The target is a bacterial DUF2853 domain-containing protein.

Target sequence: MAKAADYMDNVKKYDSGASEAVIQKICNYLGIALTNRDSSLVSCSDQTEIDRVVKGFCAKKLGQNASDAQTACEAVCATMKEDRMKSRVTFYYLLAKNSGGLGQFGG

Starting minibinder sequence: VEHLRRLARAAARMQNYGQLALAYYYLYRATGDDRDKRAFIAAFEEFQDQMDDYSVRVFKRHIREARAD

A model of the two together, with the target as the first chain:
């Protein structure tokens, strides 16, 4: 099972106050997606992948409508622009943080 | 087989529902037992809304396989 410790350095690059316990719950939600390098990353240039984040995590876990979720994903993509290989853990953390949804993960 | 049951218990404690469903899927594959098949189906159906989209897509294939068996 994925360990939050392995993702903390990248998450803290964007939020130095990030809780390891919160990140562990995000890792648990992501589950088997973190067992494969390609599925452990988010490609902001792949609209099919962004649509899946919008319709899945944003809609089902964070309760966002499609328009707000698309805008939120674009904002996280911009925030993470210096990471060419964008960690899905960090991407989802920032989506939850920016929407006030960290309580879904104990934050 | 016992290692998979241990993994399932650990995944449940951590609320790692993708790993839980995966453990039940491998148990069903290894044992051929209808109880393990039903546990896999039940775990996916109960927890699919608490899994990432990638996990849901993988398990939908596995669910079709299990129901055809």
């Amino acid at each position: 099972m994925a360990k939050a410790a392995d993702y903390m350095d990248n998450v803290k690059k964007y939020d130095s106050g990030a809780s390891e316990a919160v990140i562990q719950k995000i890792c648990n939600y992501l589950g088997i997606a973190l067992t494969n390098r390609d599925s452990s990353l988010v490609s902001c240039s792949d609209q099919t992948e962004i649509d899946r984040v919008v319709k899945g995590f944003c809609a089902k876990k964070l309760g966002q409508n499609a328009s707000d979720a698309q805008t939120a994903c674009e904002a996280v993509c911009a925030t993470m622009k210096e990471d060419r290989m964008k960690s899905r853990v960090t991407f989802y953390y920032l989506l939850a943080k920016n929407s006030g949804g960290l309580g879904q993960f104990g934050g | 087989v016992e290692h998979l049951r241990r993994l399932a218990r650990a995944a449940a404690r951590m609320q790692n529902y993708g790993q839980l469903a995966l453990a039940y899927y491998y148990l069903y594959r290894a044992t051929g037992d209808d109880r393990d098949k039903r546990a896999f189906i039940a775990a996916f159906e109960e927890f699919q809304d608490q899994m990432d989209d990638y996990s849901v897509r993988v398990f939908k294939r596995h669910i079709r396989e299990a129901r055809a068996d």

Every structure and binding outcome described here is a computational prediction, not a measurement.

The first candidate carries M14S. Met14, in helix 1 of the binder, rests against target Met1 and makes a backbone hydrogen bond to target Asn28. On assessment, the mutant is predicted to underperform the starting design, which remains the running best. No reliable binding pose emerges. Serine keeps the backbone but is short and polar, so the likely cost is methionine's nonpolar reach.

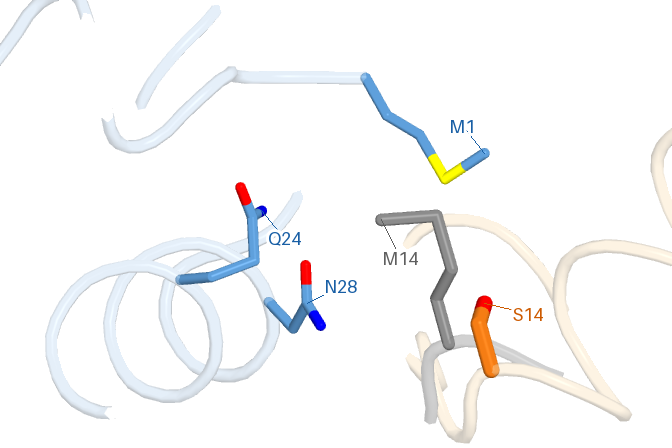
M14S, overlaid on the earlier design's pose, with the old side chain in gray, the new one in orange and target Met1, Gln24 and Asn28 in blue. Throughout, dashed lines are the polar contacts of just the one model drawn; the text counts only contacts that most of the models share.

D52S alters a binder loop. Asp52 shares a main-chain hydrogen bond with target Tyr29, lies against Tyr29, Leu30 and Tyr92, and hydrogen-bonds to Tyr92. Relative to the running best, predicted affinity decreases sharply. The binder can no longer be placed with confidence, perhaps because serine is too short to reach the tyrosine hydroxyl and lacks the carboxylate that suits it.

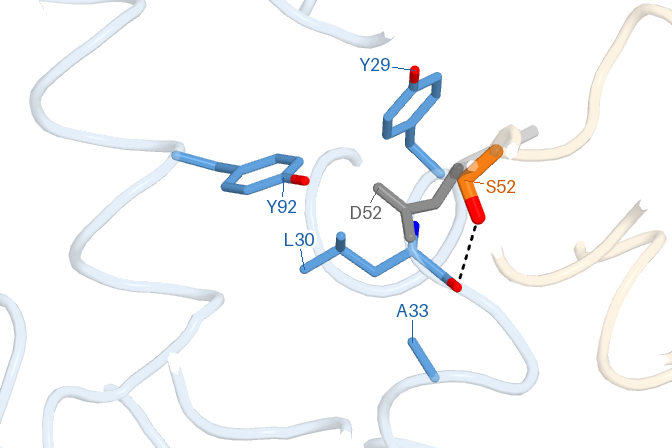
D52S beside target Tyr29, Leu30, Ala33 and Tyr92.

D53I replaces an aspartate in binder helix 4 that only grazes target Arg52. With it in place, the binder is predicted to match the running best, and the mutation is not kept. Ile53 leans on Arg52 and the pose shifts. Binder Leu7 and Leu22 now meet target Met1 in place of Met14 and Asn16, while Gln19 reaches target Asn28 and Met14 loses its hydrogen bond there. These gains and losses plausibly cancel.

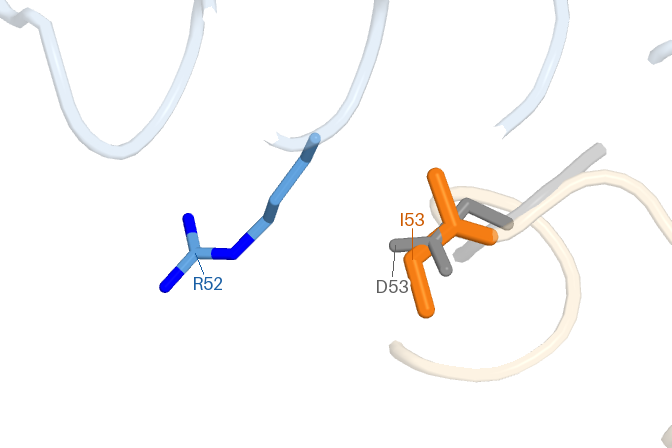
D53I beside target Arg52.

Q19I changes a glutamine in binder helix 2 that touches target Met1. The mutation raises predicted affinity greatly, and this candidate becomes the running best. Ile19 retains Met1 and adds target Gly31 and Ile32. A branched hydrocarbon probably suits this nonpolar patch better than an amide, which must give up hydrogen bonds to water when buried.

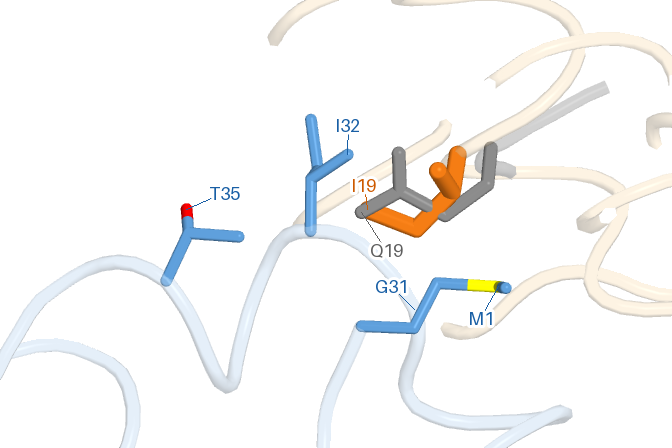
Q19I with target Met1, Gly31, Ile32 and Thr35.

F59V acts on binder helix 4, where Phe59 lies against target Ile32. When assessed, the candidate far outperforms the running best in the predictions, and F59V is carried forward with Q19I. Val59 hardly reaches Ile32, but binder Ala11 gains contact with target Met1. Removing the bulky ring may let the helices settle better against the target, although the contacts alone do not explain so large a gain.

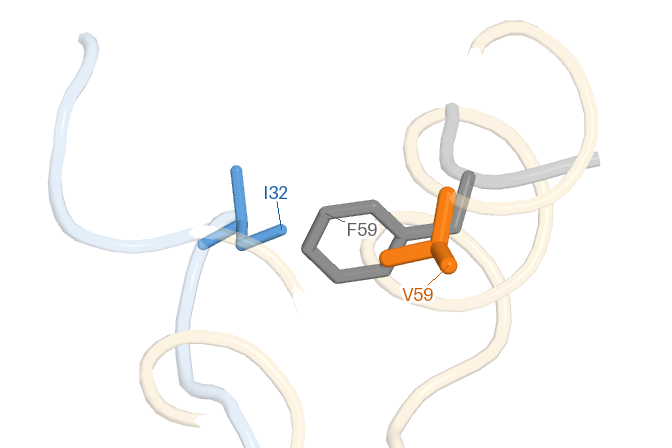
F59V beside target Ile32.

D52E lengthens the binder's loop aspartate, which engages target Tyr29, Leu30 and Tyr92. Computed affinity is maintained, and the running best stands. Glu52 reproduces the packing and the hydrogen bonds to Tyr29 and Tyr92. Taken with the serine result, this suggests that the carboxylate matters more than its exact distance from the backbone.

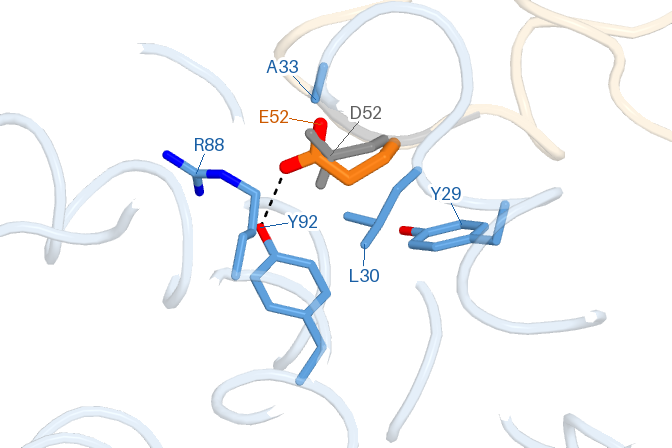
D52E with target Tyr29, Leu30, Ala33, Arg88 and Tyr92.

A10T enlarges an alanine in binder helix 1 that just brushes target Met1. With threonine in place, the modelled binder matches the running best, so alanine stays. Thr10 makes fuller contact with Met1, but a little extra packing from a partly polar side chain seems to add nothing useful.

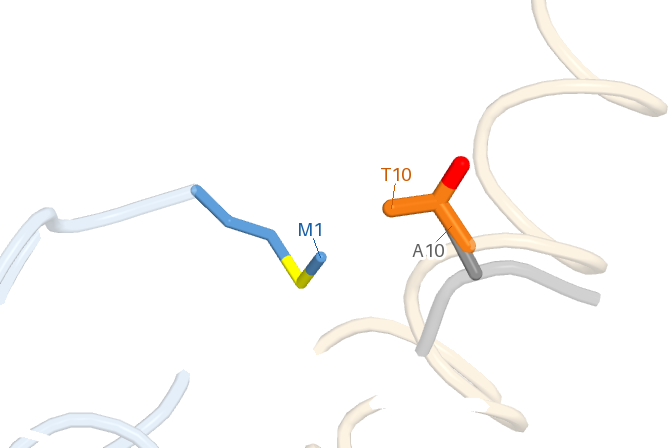
A10T beside target Met1.

Y17L replaces a tyrosine in binder helix 2 that has only marginal contact with target Asn28. The mutation lowers predicted affinity greatly and is dropped. Leu17 is equally peripheral. Elsewhere, binder Asp49 gains a salt bridge to target Lys60, while binder Ala11 and Asp52 lose their packing against target Met1 and Tyr92, respectively. The tyrosine may therefore support the binding geometry indirectly.

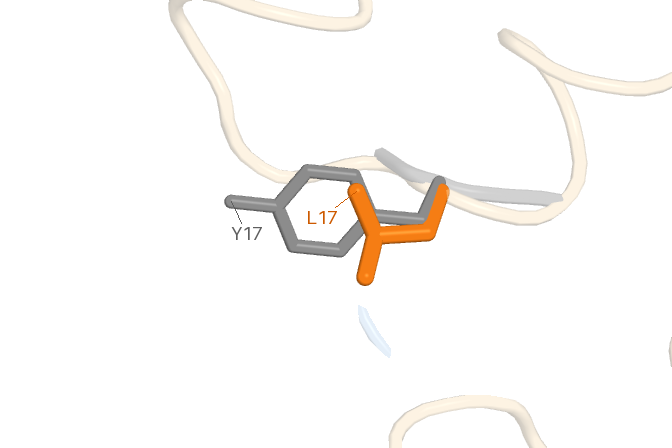
Y17L, with no target residue near enough to draw.

D36Y falls in binder helix 3, where Asp36 has no lasting contact with the target. On assessment, the candidate is predicted to outperform the running best and takes its place, now carrying Q19I+F59V+D36Y. Tyr36 has no lasting target contact either, so the interface does not explain the gain. An effect on the binder's own fold is possible, since aspartate is generally a poor helix former.

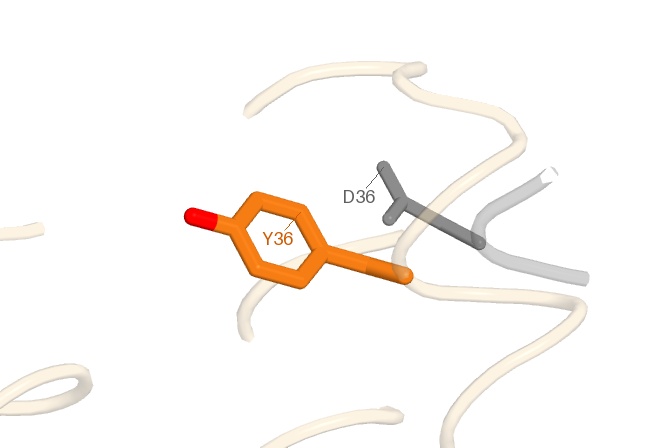
D36Y, with no target residue within drawing range.

D53L exchanges the binder aspartate that lightly touches target Arg52. Against the running best, expected affinity decreases steeply, and Asp53 is retained. The prediction yields no dependable pose. Isoleucine is tolerated here in the starting design, so loss of charge alone is an unconvincing explanation; side-chain shape or the intervening mutations may account for the difference.

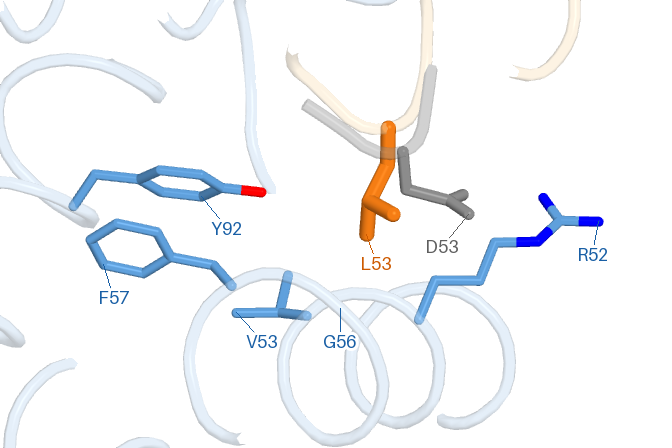
D53L, overlaid on the earlier design's pose, with target Arg52, Val53, Gly56, Phe57 and Tyr92.

E46R reverses the charge of a glutamate in binder helix 3 that has no steady partner on the target. With it in place, the binder is computed to match the running best, which is unchanged. Arg46 finds no partner either, and both residues are long, polar and comfortable in helices, which probably makes them interchangeable here.

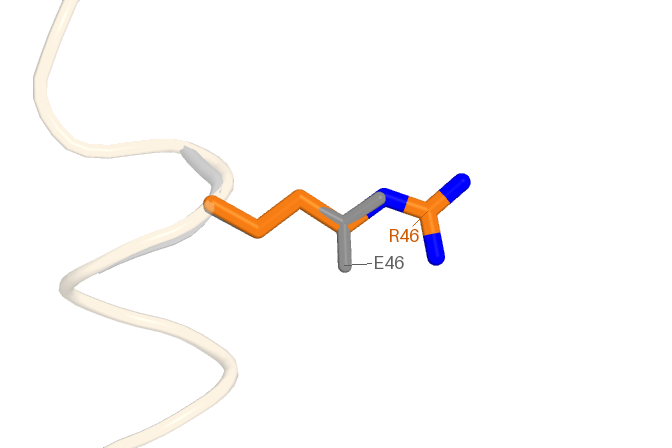
E46R, with no target residue close enough to show.

Y26R replaces a tyrosine in binder helix 2 that makes no persistent target contact. The mutation leaves predicted affinity about the same and is not adopted. Arg26 also stays off the interface, suggesting that this position has little part in recognition.

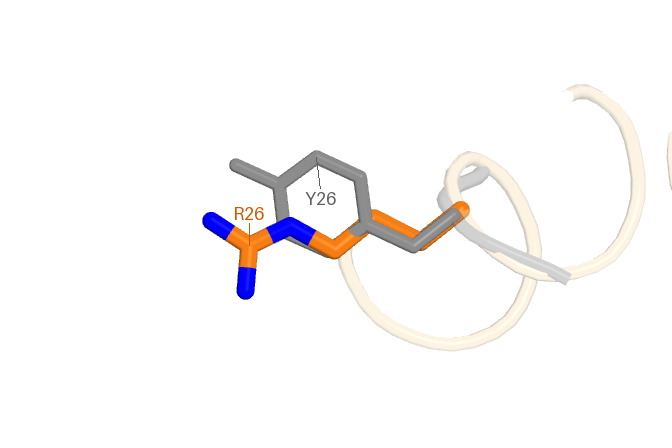
Y26R, with no target residue near enough to appear.

M51W alters the binder loop just before Asp52, at a methionine that only skims target Tyr29 in the running best. When assessed, the candidate is predicted to underperform by a wide margin and is set aside. Trp51 still only skims Tyr29. Binder Asp53 gains a salt bridge to target Lys60, but packing is lost between binder Asp52 and target Tyr92, and between binder Arg57 and target Arg52. The rigid indole probably disturbs the seating of the loop and the following helix.

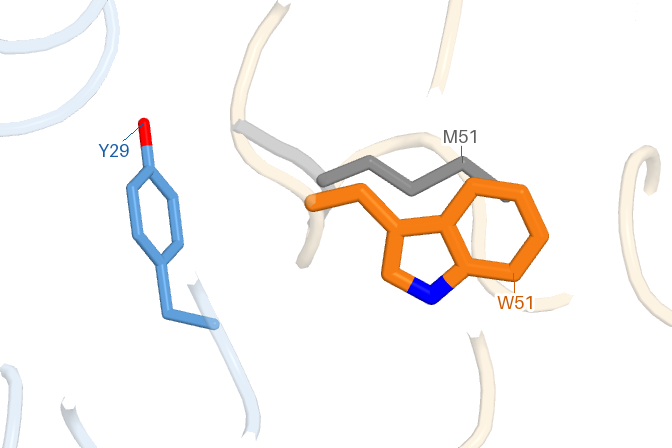
M51W beside target Tyr29.

I19A trims the binder isoleucine that spans target Met1, Gly31 and Ile32. Predicted affinity decreases relative to the running best, so Ile19 stays. Ala19 reaches only Met1, as glutamine does. Nonpolar character alone thus appears insufficient without the bulk to cover Gly31 and Ile32.

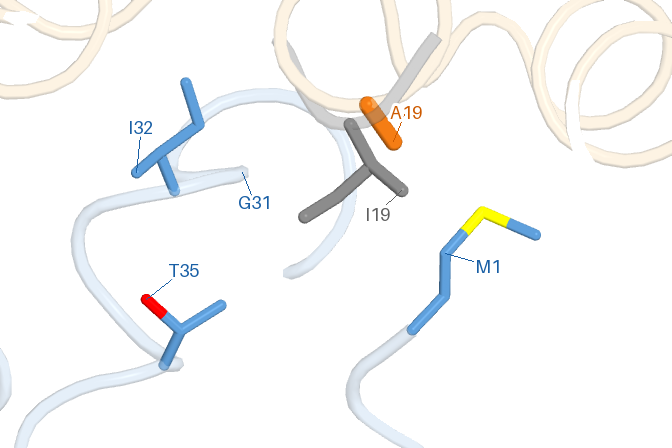
I19A with target Met1, Gly31, Ile32 and Thr35.

Y17N puts a small amide in place of the binder tyrosine that grazes target Asn28. With this mutation, the binder is predicted to underperform the running best, and tyrosine is kept. Asn17 makes the same slight contact, leaving the loss unexplained at the interface. Since neither leucine nor asparagine substitutes well, the aromatic ring may have a structural role within the binder.

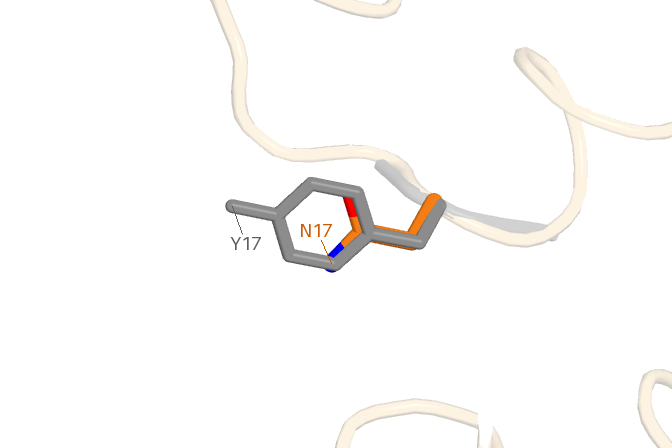
Y17N, with no target residue close enough to draw.

Q50E adds a negative charge at a binder loop glutamine that brushes target Tyr29. The mutation keeps computed affinity essentially unchanged and is not carried forward. Glu50 forms a salt bridge with target Lys61. Such pairs often yield little at a protein surface, where water already solvates both charges, and that may be the case here.

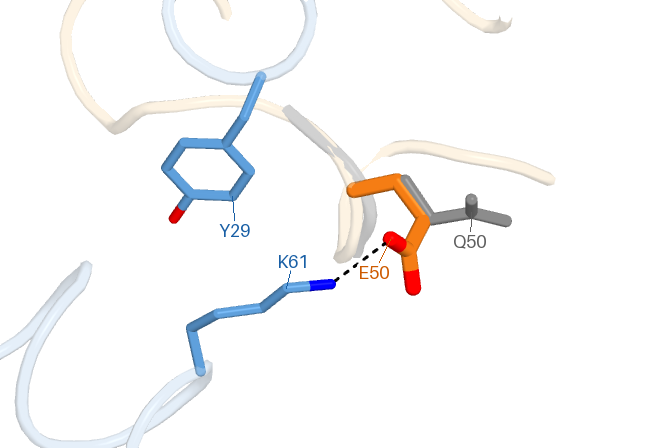
Q50E with target Tyr29 and Lys61.

S55V changes a serine in binder helix 4 that sits against target Ile32 and hydrogen-bonds to the backbone of target Leu30 and Ile32. On assessment, predicted binding falls far below that of the running best, and serine is retained. No trustworthy pose is found. Valine has no hydroxyl to make those bonds, and its branched side chain may crowd the target backbone.

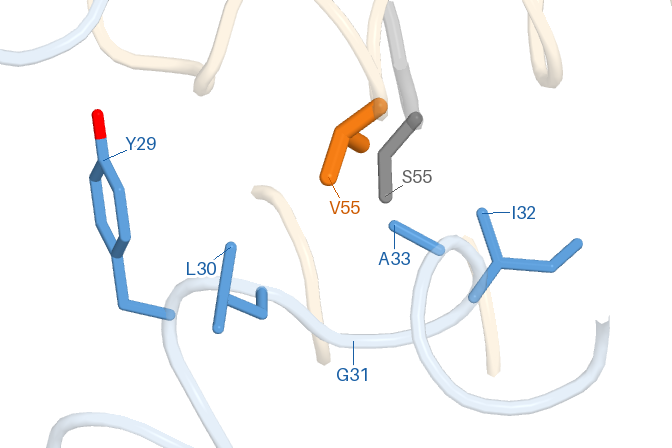
S55V with target Tyr29, Leu30, Gly31, Ile32 and Ala33.

The best design overall carries Q19I+F59V+D36Y. It is predicted to bind far better than the starting design, with a confidently modelled interface.

Final sequence: VEHLRRLARAAARMQNYGILALAYYYLYRATGDDRYKRAFIAAFEEFQDQMDDYSVRVVKRHIREARAD

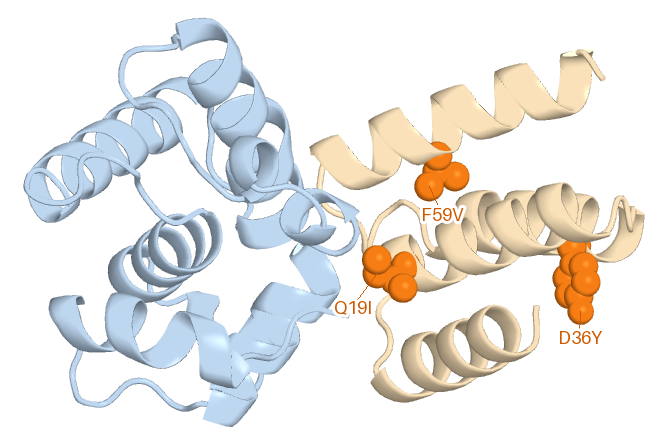
The final complex, with the target in pale blue, the binder in pale orange and the side chains changed by Q19I+F59V+D36Y as orange spheres.

For this target, the predictions favor a binder that surrounds Ile32 and Met1 with nonpolar side chains of suitable size. Binder Ile19 spans both and serves better than glutamine or alanine. Binder Leu22, Tyr54 and Val58 also cover Ile32, while Met14 and Asn16 engage target Met1 and Asn28, with methionine preferred to serine at 14. Bulk is not always helpful: at binder position 59, valine is strongly favored over phenylalanine.

The favored polar anchors are a carboxylate at binder position 52, either aspartate or glutamate, facing target Tyr92, and a small hydroxyl side chain at 55 for the backbone of target Leu30 and Ile32. Tyrosine is preferred at binder positions 17 and 36 despite little or no target contact. The predictions advise against serine at 52, valine at 55, tryptophan at 51 and leucine at 53, and they show little return from extra packing at 10 or a salt bridge from 50.